An antibody Fv against the bacterial protein Bll1572

The starting design was an antibody Fv, made of heavy (HC) and light (LC) variable domains: VH: QVQLVESGGGLVKPGGSLRLSCVSSGFTDDNFLLSWVRQAPGGGLEWVANIGTYTDLTYYVDSVKGRFTSSRDNTKNSLFLQLNSLRAEDTGIYYCTRFNIRGSNWGQGTLVTVSS VL: DVVLTQSPLSLPVILGQPASISCRSSQSLVNRNGDTLFNWFQQRPGQSPRRLIYKVSNRASGVPERFSGSGSGTDFTLEISRVEAEDVGIYYCMQFSFPPFTFGQGTKVEIK

Its target was the bacterial protein Bll1572, or possibly one domain of it: MITREELYELVWSAPMIKVAEKFDVSGSYLARVCTALRVPRPERGYWAKLAVGKAPKRPALPEPQPGDPIVWSRTDEL

Backbone model:
């Protein structure tokens, strides 16, 4: 089980494919998890821009709205 | 089964410090959240802090922010909780625990007593 | 913060009789995925808490069938169909649908 806050730190620390490997899921599946948890994720090309000092500022993690899920677990059908 | 063993509790005066440790016998492949939960003398349970499974991200309840620091050493299968500026209301049994959707593992707890 | 209010706080019971504990949440615990991350814990005398029920009504591994959970939204119930001597202890509701994770104040179950 992982919180939306930890997922946010992970997806802004490494490419989605690398983060998805930690959970044994596809990058596209992890992107759906980010959407469900309202976790912003890097846009296409972010890592290339970061390597040359041109990456945009990472967005803040938004406050949860009422009813927003706050945890995700691969093994528990979430 | 995963076993958790807390240590480092004791008697301390207000304003004092303690370092709690939690040693795990191992982890499953299941995703889990590592946490500190305390129990007041009246029995009330309070979630205190969590440590990220994959990051050094830590969470604290407002009542302990700035006073408590939690950390993790994966090479030693250990959690730590540094308790600073202790107050009488921090008195209780401190558990380390592993949570997921379906279950939890708890240690036996370590007693912290803050008294003049 | 989500406040969980248990009733009763003290529950004297008779061996072999049913027992029931209520927990009310200050807000709905159903998230946008339709999940309700509401739990019941048992703490026997001198022991650590253990999970009895997860996701409102599912028994955790190794929990006897005499324990059942029910409810929805804001109102939840733990039932013990026939109380046994080993059921003495404190029972807590707990939620982690929304931050911070919170517990009810506990219900002490004692044999009359």
């Amino acid at each position: 089980m992982i919180t939306r806050e930890e997922l946010y730190e992970l997806v802004w620390s490494a490419p989605m494919i690398k983060v998805a490997e930690k959970f044994d899921v596809s990058g596209s599946y992890l992107a759906r998890v980010c959407t469900a948890l309202r976790v912003p994720r890097p846009e296409r090309g972010y890592w290339a821009k970061l390597a040359v000092g041109k990456a945009p500022k990472r967005p803040a993690l938004p406050e949860p709205q009422p009813g927003d899920p706050i945890v995700w677990s691969r093994t528990d059908e979430l | 089964q995963v076993q958790l063993v807390e240590s480092g509790g004791g008697l301390v005066k207000p304003g004092g410090s303690l370092r709690l440790s939690c040693v795990s016998s191992g982890f499953t492949d299941d995703n889990f959240l590592l946490s500190w939960v305390r129990q007041a003398p009246g029995g009330g349970l309070e979630w205190v802090a969590n440590i990220g499974t994959y990051t050094d991200l830590t969470y604290y309840v407002d009542s302990v922010k700035g006073r408590f620091t939690s950390s993790r050493d994966n090479t030693k299968n250990s959690l730590f909780l540094q308790l600073n500026s202790l107050r009488a209301e921090d008195t209780g049994i401190y558990y380390c625990t592993r949570f997921n959707i379906r279950g939890s593992n708890w240690g036996q707890g370590t007693l912290v007593t803050v008294s003049s | 913060d989500v406040v969980l209010t248990q009733s009763p706080l003290s529950l004297p019971v008779i061996l072999g009789q049913p027992a029931s504990i209520s927990c009310r949440s200050s807000q709905s615990l159903v998230n946008r995925n339709g999940d309700t991350l509401f739990n019941w814990f048992q703490q026997r005398p001198g022991q650590s808490p253990r999970r009895l029920i997860y996701k409102v009504s599912n028994r955790a591994s190794g929990v006897p069938e005499r324990f059942s959970g029910s409810g929805s939204g804001t109102d939840f119930t733990l039932e013990i169909s026939r109380v046994e001597a080993e059921d003495v202890g404190i029972y807590y509701c707990m939620q982690f649908s929304f931050p911070p994770f919170t517990f009810g104040q506990g219900t002490k179950v004692e044999i009359k």

Numbering is sequential along each chain, and residues without an HC or LC label belong to the target. All structures and outcomes here are predictions, with no experimental support.

CDR-H2 lay against a helical surface, hydrogen-bonding to Glu6 and contacting Glu5, Leu10, Lys22 and Phe23. CDR-H1, CDR-H3 and CDR-L3 gathered around Met1, with CDR-H3 also reaching Asp76. CDR-L1 and CDR-L3 followed the target loop from Gly67 to Val71. Each round compared one edit with the reference, the best design up to that point.

Round 1. LC Ser97Leu replaced a small polar residue in CDR-L3 that only grazed Asp68 and Ile70. The edit was computed to be strongly unfavorable, and the starting design remained the reference. The variant could not be placed reliably on the target. Leucine may have crowded the loop, or the serine hydroxyl may have helped to shape it.

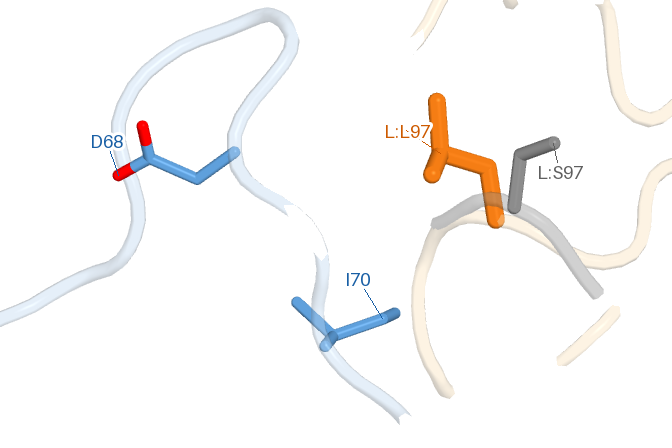
LC Ser97Leu near Asp68 and Ile70, with the old side chain gray, the new one orange and target residues blue. These views use one predicted model apiece and draw its polar contacts as dashes; the text counts only contacts that most of the models share.

Round 2. LC Leu37Ile rearranged a CDR-L1 side chain that made slight contact with Val71. The variant underperformed badly in silico and was dropped. No dependable binding geometry emerged. Isoleucine branches closer to the backbone, which might have disturbed local packing, but so slight a contact did not explain so large a loss.

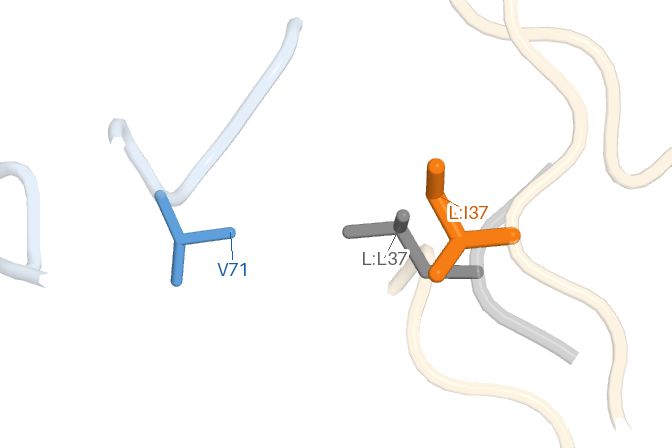
LC Leu37Ile beside Val71.

Round 3. LC Arg32His altered a CDR-L1 residue that formed a salt bridge with Asp68, rested against Asp68 and Pro69, and shared a backbone hydrogen bond with Gly67. This was expected to hurt binding severely and was not kept. The variant's position on the target was uncertain. Histidine, shorter and mostly neutral, probably could not replace arginine opposite the carboxylate.

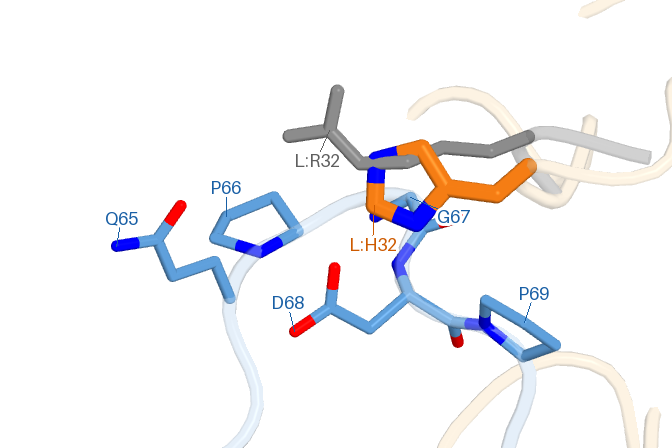
LC Arg32His with the target stretch from Gln65 to Pro69.

Round 4. HC Leu33Phe put an aromatic ring in CDR-H1 where leucine had packed against Met1 and Thr3. It was computed to be unfavorable, so the leucine stayed. The model gave no trustworthy arrangement of the complex. A broad, rigid ring may have fitted poorly against the start of the target chain.

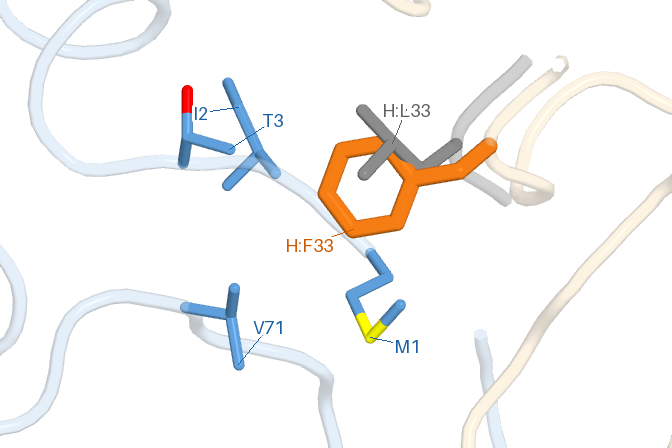
HC Leu33Phe near Met1, Ile2, Thr3 and Val71.

Round 5. LC Ser97Val changed the serine at the edge of Asp68 and Ile70, this time to a shorter branched residue. In silico the variant underperformed by a wide margin and was set aside. It too lacked a reliable placement. Both valine and leucine add bulk and remove a hydroxyl, so the position seemed to need small size, polarity or both.

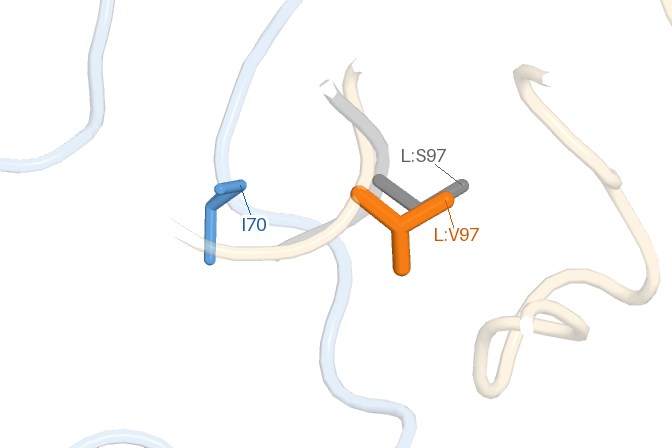
LC Ser97Val beside Ile70.

Round 6. HC Leu57Val shortened a CDR-H2 side chain that lay against Glu5 and Glu6. The edit was expected to help, and the variant became the reference. Valine kept those contacts and added Glu9. A compact nonpolar group probably sat more closely against the methylene portions of these glutamates, which offer packing surface despite their charged tips.

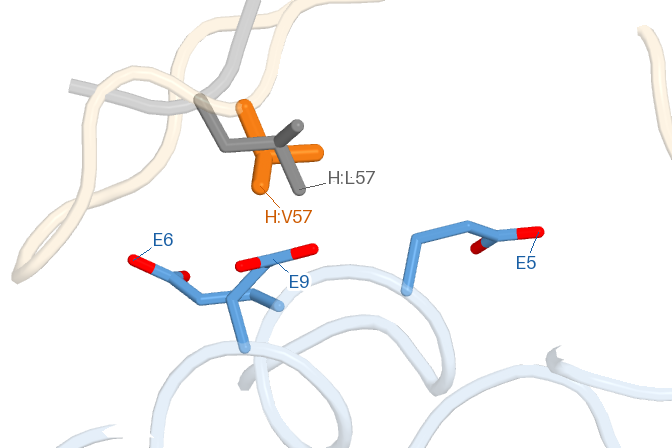
HC Leu57Val with Glu5, Glu6 and Glu9.

Round 7. HC Val57Lys brought a positive charge to the position touching Glu5, Glu6 and Glu9. The result was computed to be unfavorable, and valine was retained. Lysine contacted only Glu9 and formed no salt bridge, although HC Tyr59 regained a contact with Glu5. Close packing apparently mattered more here than complementary charge.

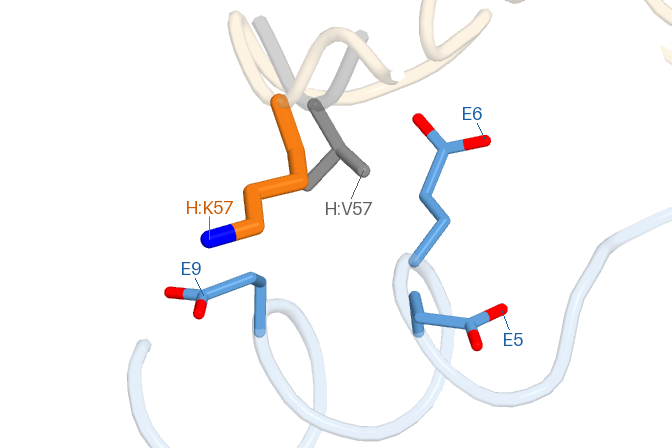
HC Val57Lys with Glu5, Glu6 and Glu9.

Round 8. HC Asn31Asp exchanged an amide for a carboxylate in CDR-H1, where the reference hydrogen-bonded to Ser73 and the backbone of Met1. The variant outperformed the reference in silico and took its place. Aspartate preserved those bonds, packed against Ser73, and added hydrogen bonds to the backbone and side chain of Thr75. Elsewhere, LC Lys55 gained a salt bridge with Asp76. A carboxylate is a strong acceptor, and it likely suited this cluster of hydroxyl and backbone donors.

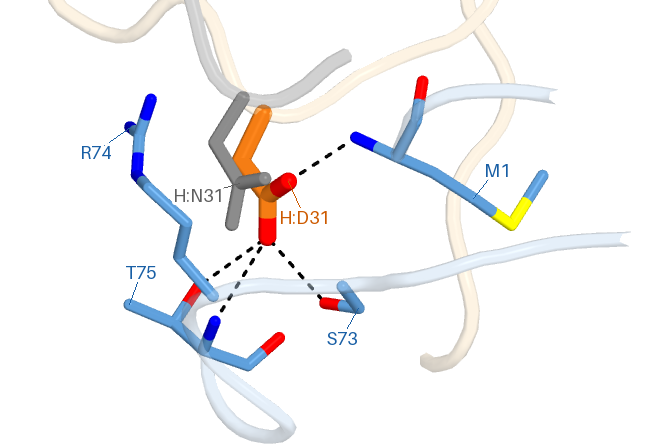
HC Asn31Asp with Met1, Ser73, Arg74 and Thr75.

Round 9. HC Gly52Arg introduced a long, charged side chain at a CDR-H2 glycine in marginal contact with Glu6. It was expected to hurt greatly and was rejected. No credible complex was obtained. Despite the nearby acid, there was probably too little room beside the residues that hydrogen-bonded to Glu6.

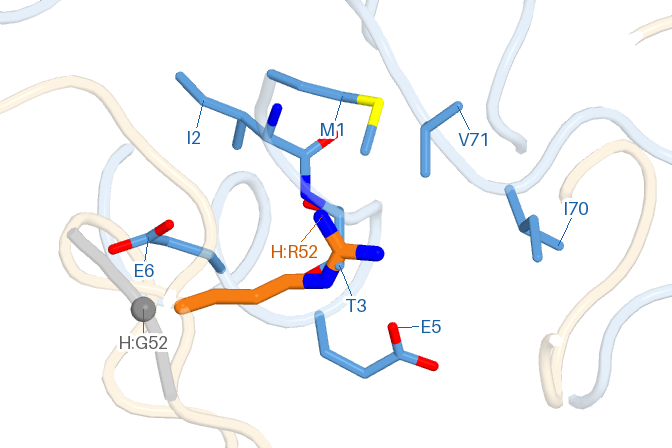
HC Gly52Arg laid onto the earlier design's pose, near Met1, Thr3, Glu5, Glu6, Ile70 and Val71.

Round 10. LC Phe98Arg replaced a CDR-L3 ring that rested on Gly67. This edit was computed to be favorable and joined HC Val57 and HC Asp31 in the new reference. Arginine itself only brushed Gly67 and Ile70, but LC Asn31 came against Gly67 and LC Arg32 gained a hydrogen bond to the backbone of Ala36. The benefit may have been indirect, with removal of the ring letting CDR-L1 settle. Positive charge might also have suited nearby Asp68, though the new arginine made no salt bridge.

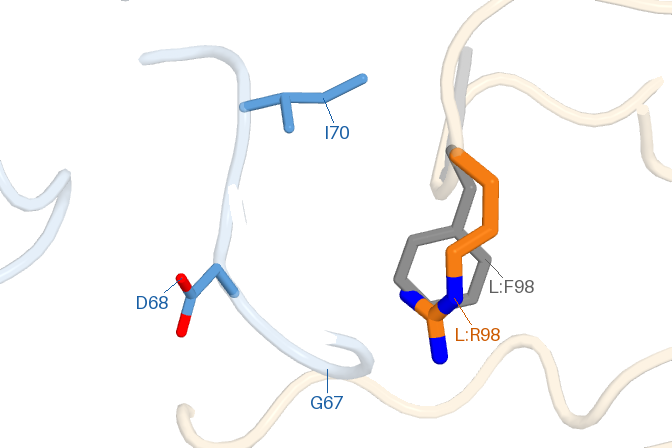
LC Phe98Arg with Gly67, Asp68 and Ile70.

Round 11. HC Tyr54Trp enlarged a CDR-H2 ring that packed against Glu6, Leu10, Lys22 and Phe23, at a position whose backbone hydrogen-bonded to Glu6. The edit was computed to be roughly neutral, and tyrosine stayed. Tryptophan reproduced the same contacts, suggesting that either aromatic residue covered this partly hydrophobic patch adequately.

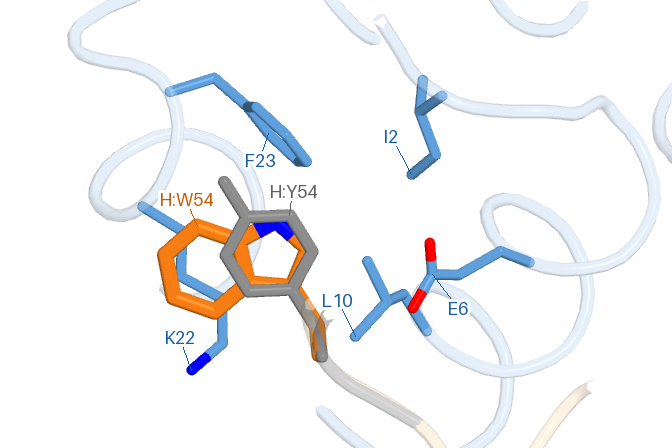
HC Tyr54Trp with Ile2, Glu6, Leu10, Lys22 and Phe23.

Round 12. LC Asn31Leu made a CDR-L1 residue lying against Gly67 nonpolar. The variant performed about as well as the reference in silico and was not adopted. Leucine touched Pro69 as well as Gly67, and LC Arg98 reached Pro66. However, LC Asn33 lost Pro69 and HC Phe99 lost Met1, so the gains and losses may have canceled.

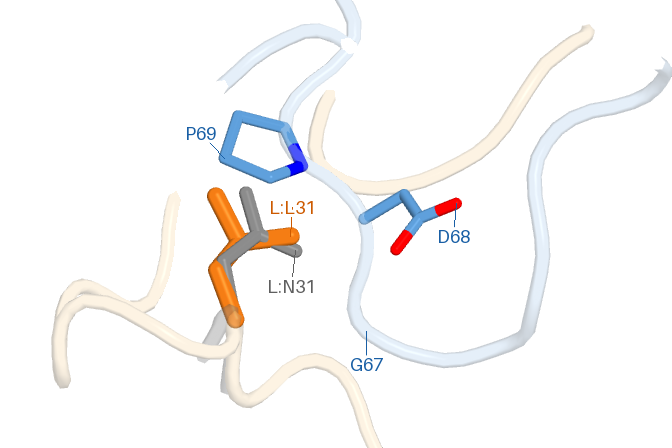
LC Asn31Leu with Gly67, Asp68 and Pro69.

Round 13. HC Thr53Gln lengthened a CDR-H2 residue whose backbone hydrogen-bonded to Glu6. It was expected neither to help nor to hurt appreciably, leaving the reference as it was. The bond survived, while HC Phe99 lost contact with Met1. Because the bond came from the main chain, it probably depended little on the side chain.

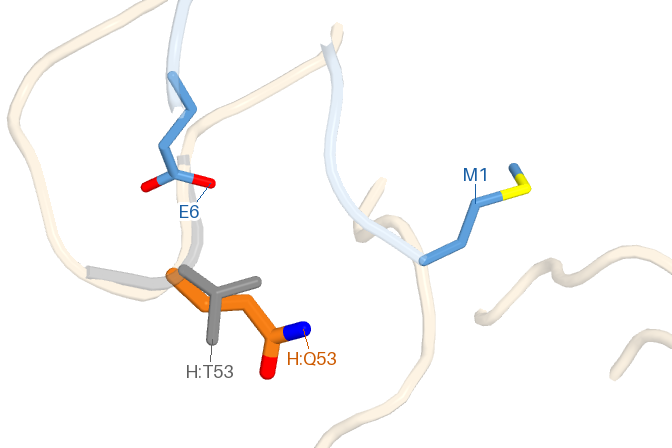
HC Thr53Gln with Met1 and Glu6.

Round 14. HC Thr53Ser removed a methyl group from the same partner of Glu6. Again the computed effect was negligible, and threonine was kept. Serine maintained the backbone hydrogen bond, supporting the view that this position accepted polar side chains of different sizes.

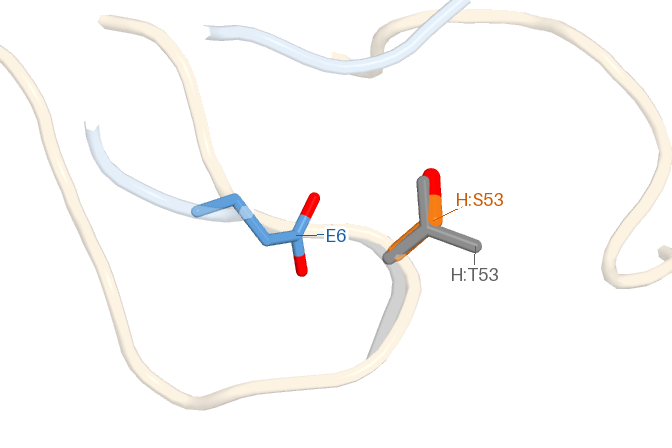
HC Thr53Ser beside Glu6.

Round 15. HC Gly52Arg was tried again at the glycine bordering Glu6, now in the reference carrying LC Arg98. The variant underperformed heavily in silico and was discarded. As before, its placement was unreliable, so the light-chain edit had apparently done nothing to relieve the presumed crowding.

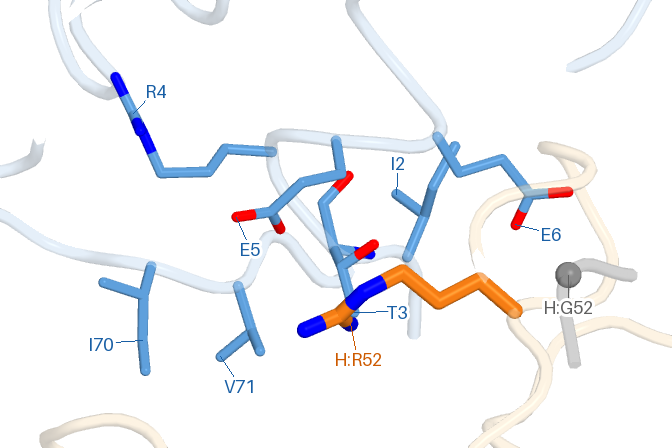
HC Gly52Arg laid onto the earlier design's pose, near Ile2 through Glu6, Ile70 and Val71.

Round 16. LC Phe96Tyr added a hydroxyl to the CDR-L3 ring packed against Met1 and Val71. Computed binding was essentially unchanged, and phenylalanine remained. Tyrosine kept both contacts and made no new hydrogen bond to the target. The ring common to both residues probably did the work.

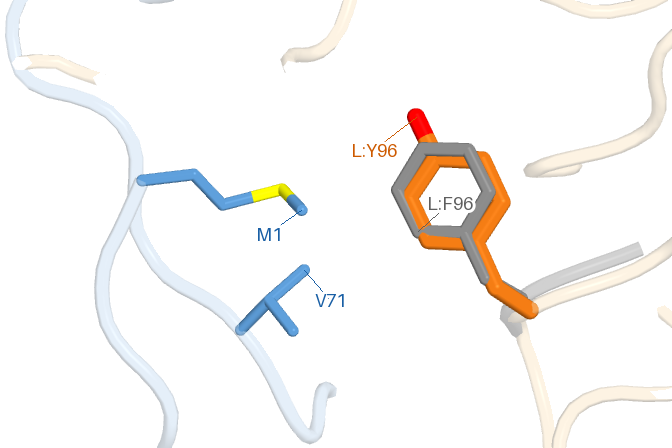
LC Phe96Tyr with Met1 and Val71.

Round 17. HC Gly52Thr placed a small branched side chain at the glycine next to Glu6. The edit was expected to hurt and was not carried forward. Threonine did pack against Glu6, but the added contact brought no net benefit. Together with the larger penalty for arginine, this suggested a tight space or a backbone conformation best suited to glycine.

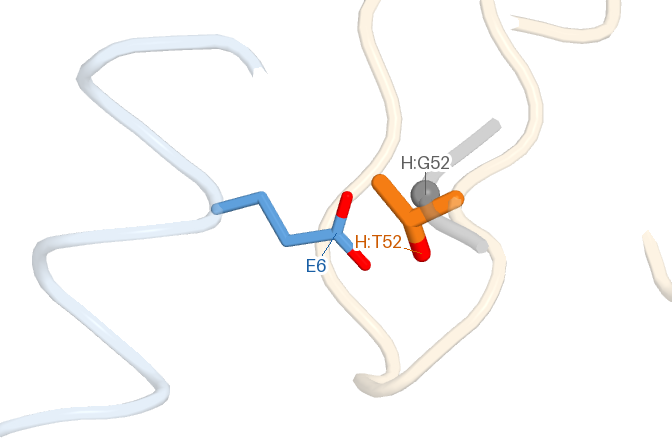
HC Gly52Thr beside Glu6.

Round 18. HC Ile101Leu moved the branch point of a CDR-H3 side chain touching Met1, Ser73 and Asp76. In silico the variant was on a par with the reference, which was retained. Leucine met the same residues, so this site seemed to accept either aliphatic shape.

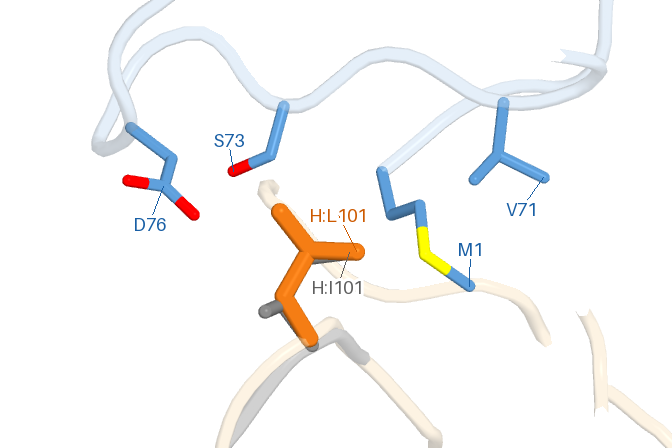
HC Ile101Leu with Met1, Val71, Ser73 and Asp76.

The best design overall was the reference set in round 10, carrying HC Leu57Val, HC Asn31Asp and LC Phe98Arg. It far outperformed the starting design in silico, and its interface was predicted with confidence.

Final sequence: VH: QVQLVESGGGLVKPGGSLRLSCVSSGFTDDDFLLSWVRQAPGGGLEWVANIGTYTDVTYYVDSVKGRFTSSRDNTKNSLFLQLNSLRAEDTGIYYCTRFNIRGSNWGQGTLVTVSS VL: DVVLTQSPLSLPVILGQPASISCRSSQSLVNRNGDTLFNWFQQRPGQSPRRLIYKVSNRASGVPERFSGSGSGTDFTLEISRVEAEDVGIYYCMQFSRPPFTFGQGTKVEIK

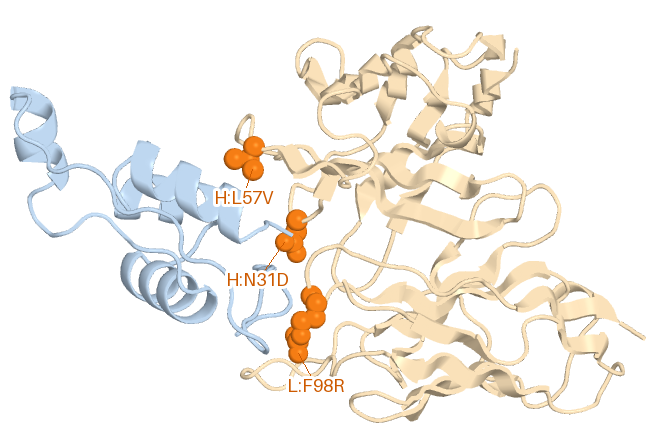
The whole final complex, with the target pale blue, the binder pale orange and side chains that differ from the start shown as orange spheres.

On the target's helical surface, the predictions favored a closely fitted CDR-H2. HC Thr53, HC Tyr54 and HC Thr55 held Glu6 through their backbones, with the HC Thr55 hydroxyl also contributing. An aromatic residue at HC 54 covered Leu10, Lys22 and Phe23, and compact valine suited HC 57.

Around Met1, the favored design offered nonpolar packing from HC Leu33, HC Phe99, an aliphatic residue at HC 101 and an aromatic one at LC 96, while a carboxylate at HC 31 linked Met1, Ser73 and Thr75. Positive charges met the target's acidic loop residues, with LC Arg32 at Asp68 and both HC Arg102 and LC Lys55 at Asp76. Arginine was also preferred to phenylalanine at LC 98.

The predictions argued against adding a side chain at HC Gly52, nonpolar bulk at LC Ser97, phenylalanine at HC 33, isoleucine at LC 37 and histidine at LC 32. They also disfavored basic residues at HC 52 and HC 57, where fit appeared to count for more than attraction to the neighboring glutamates.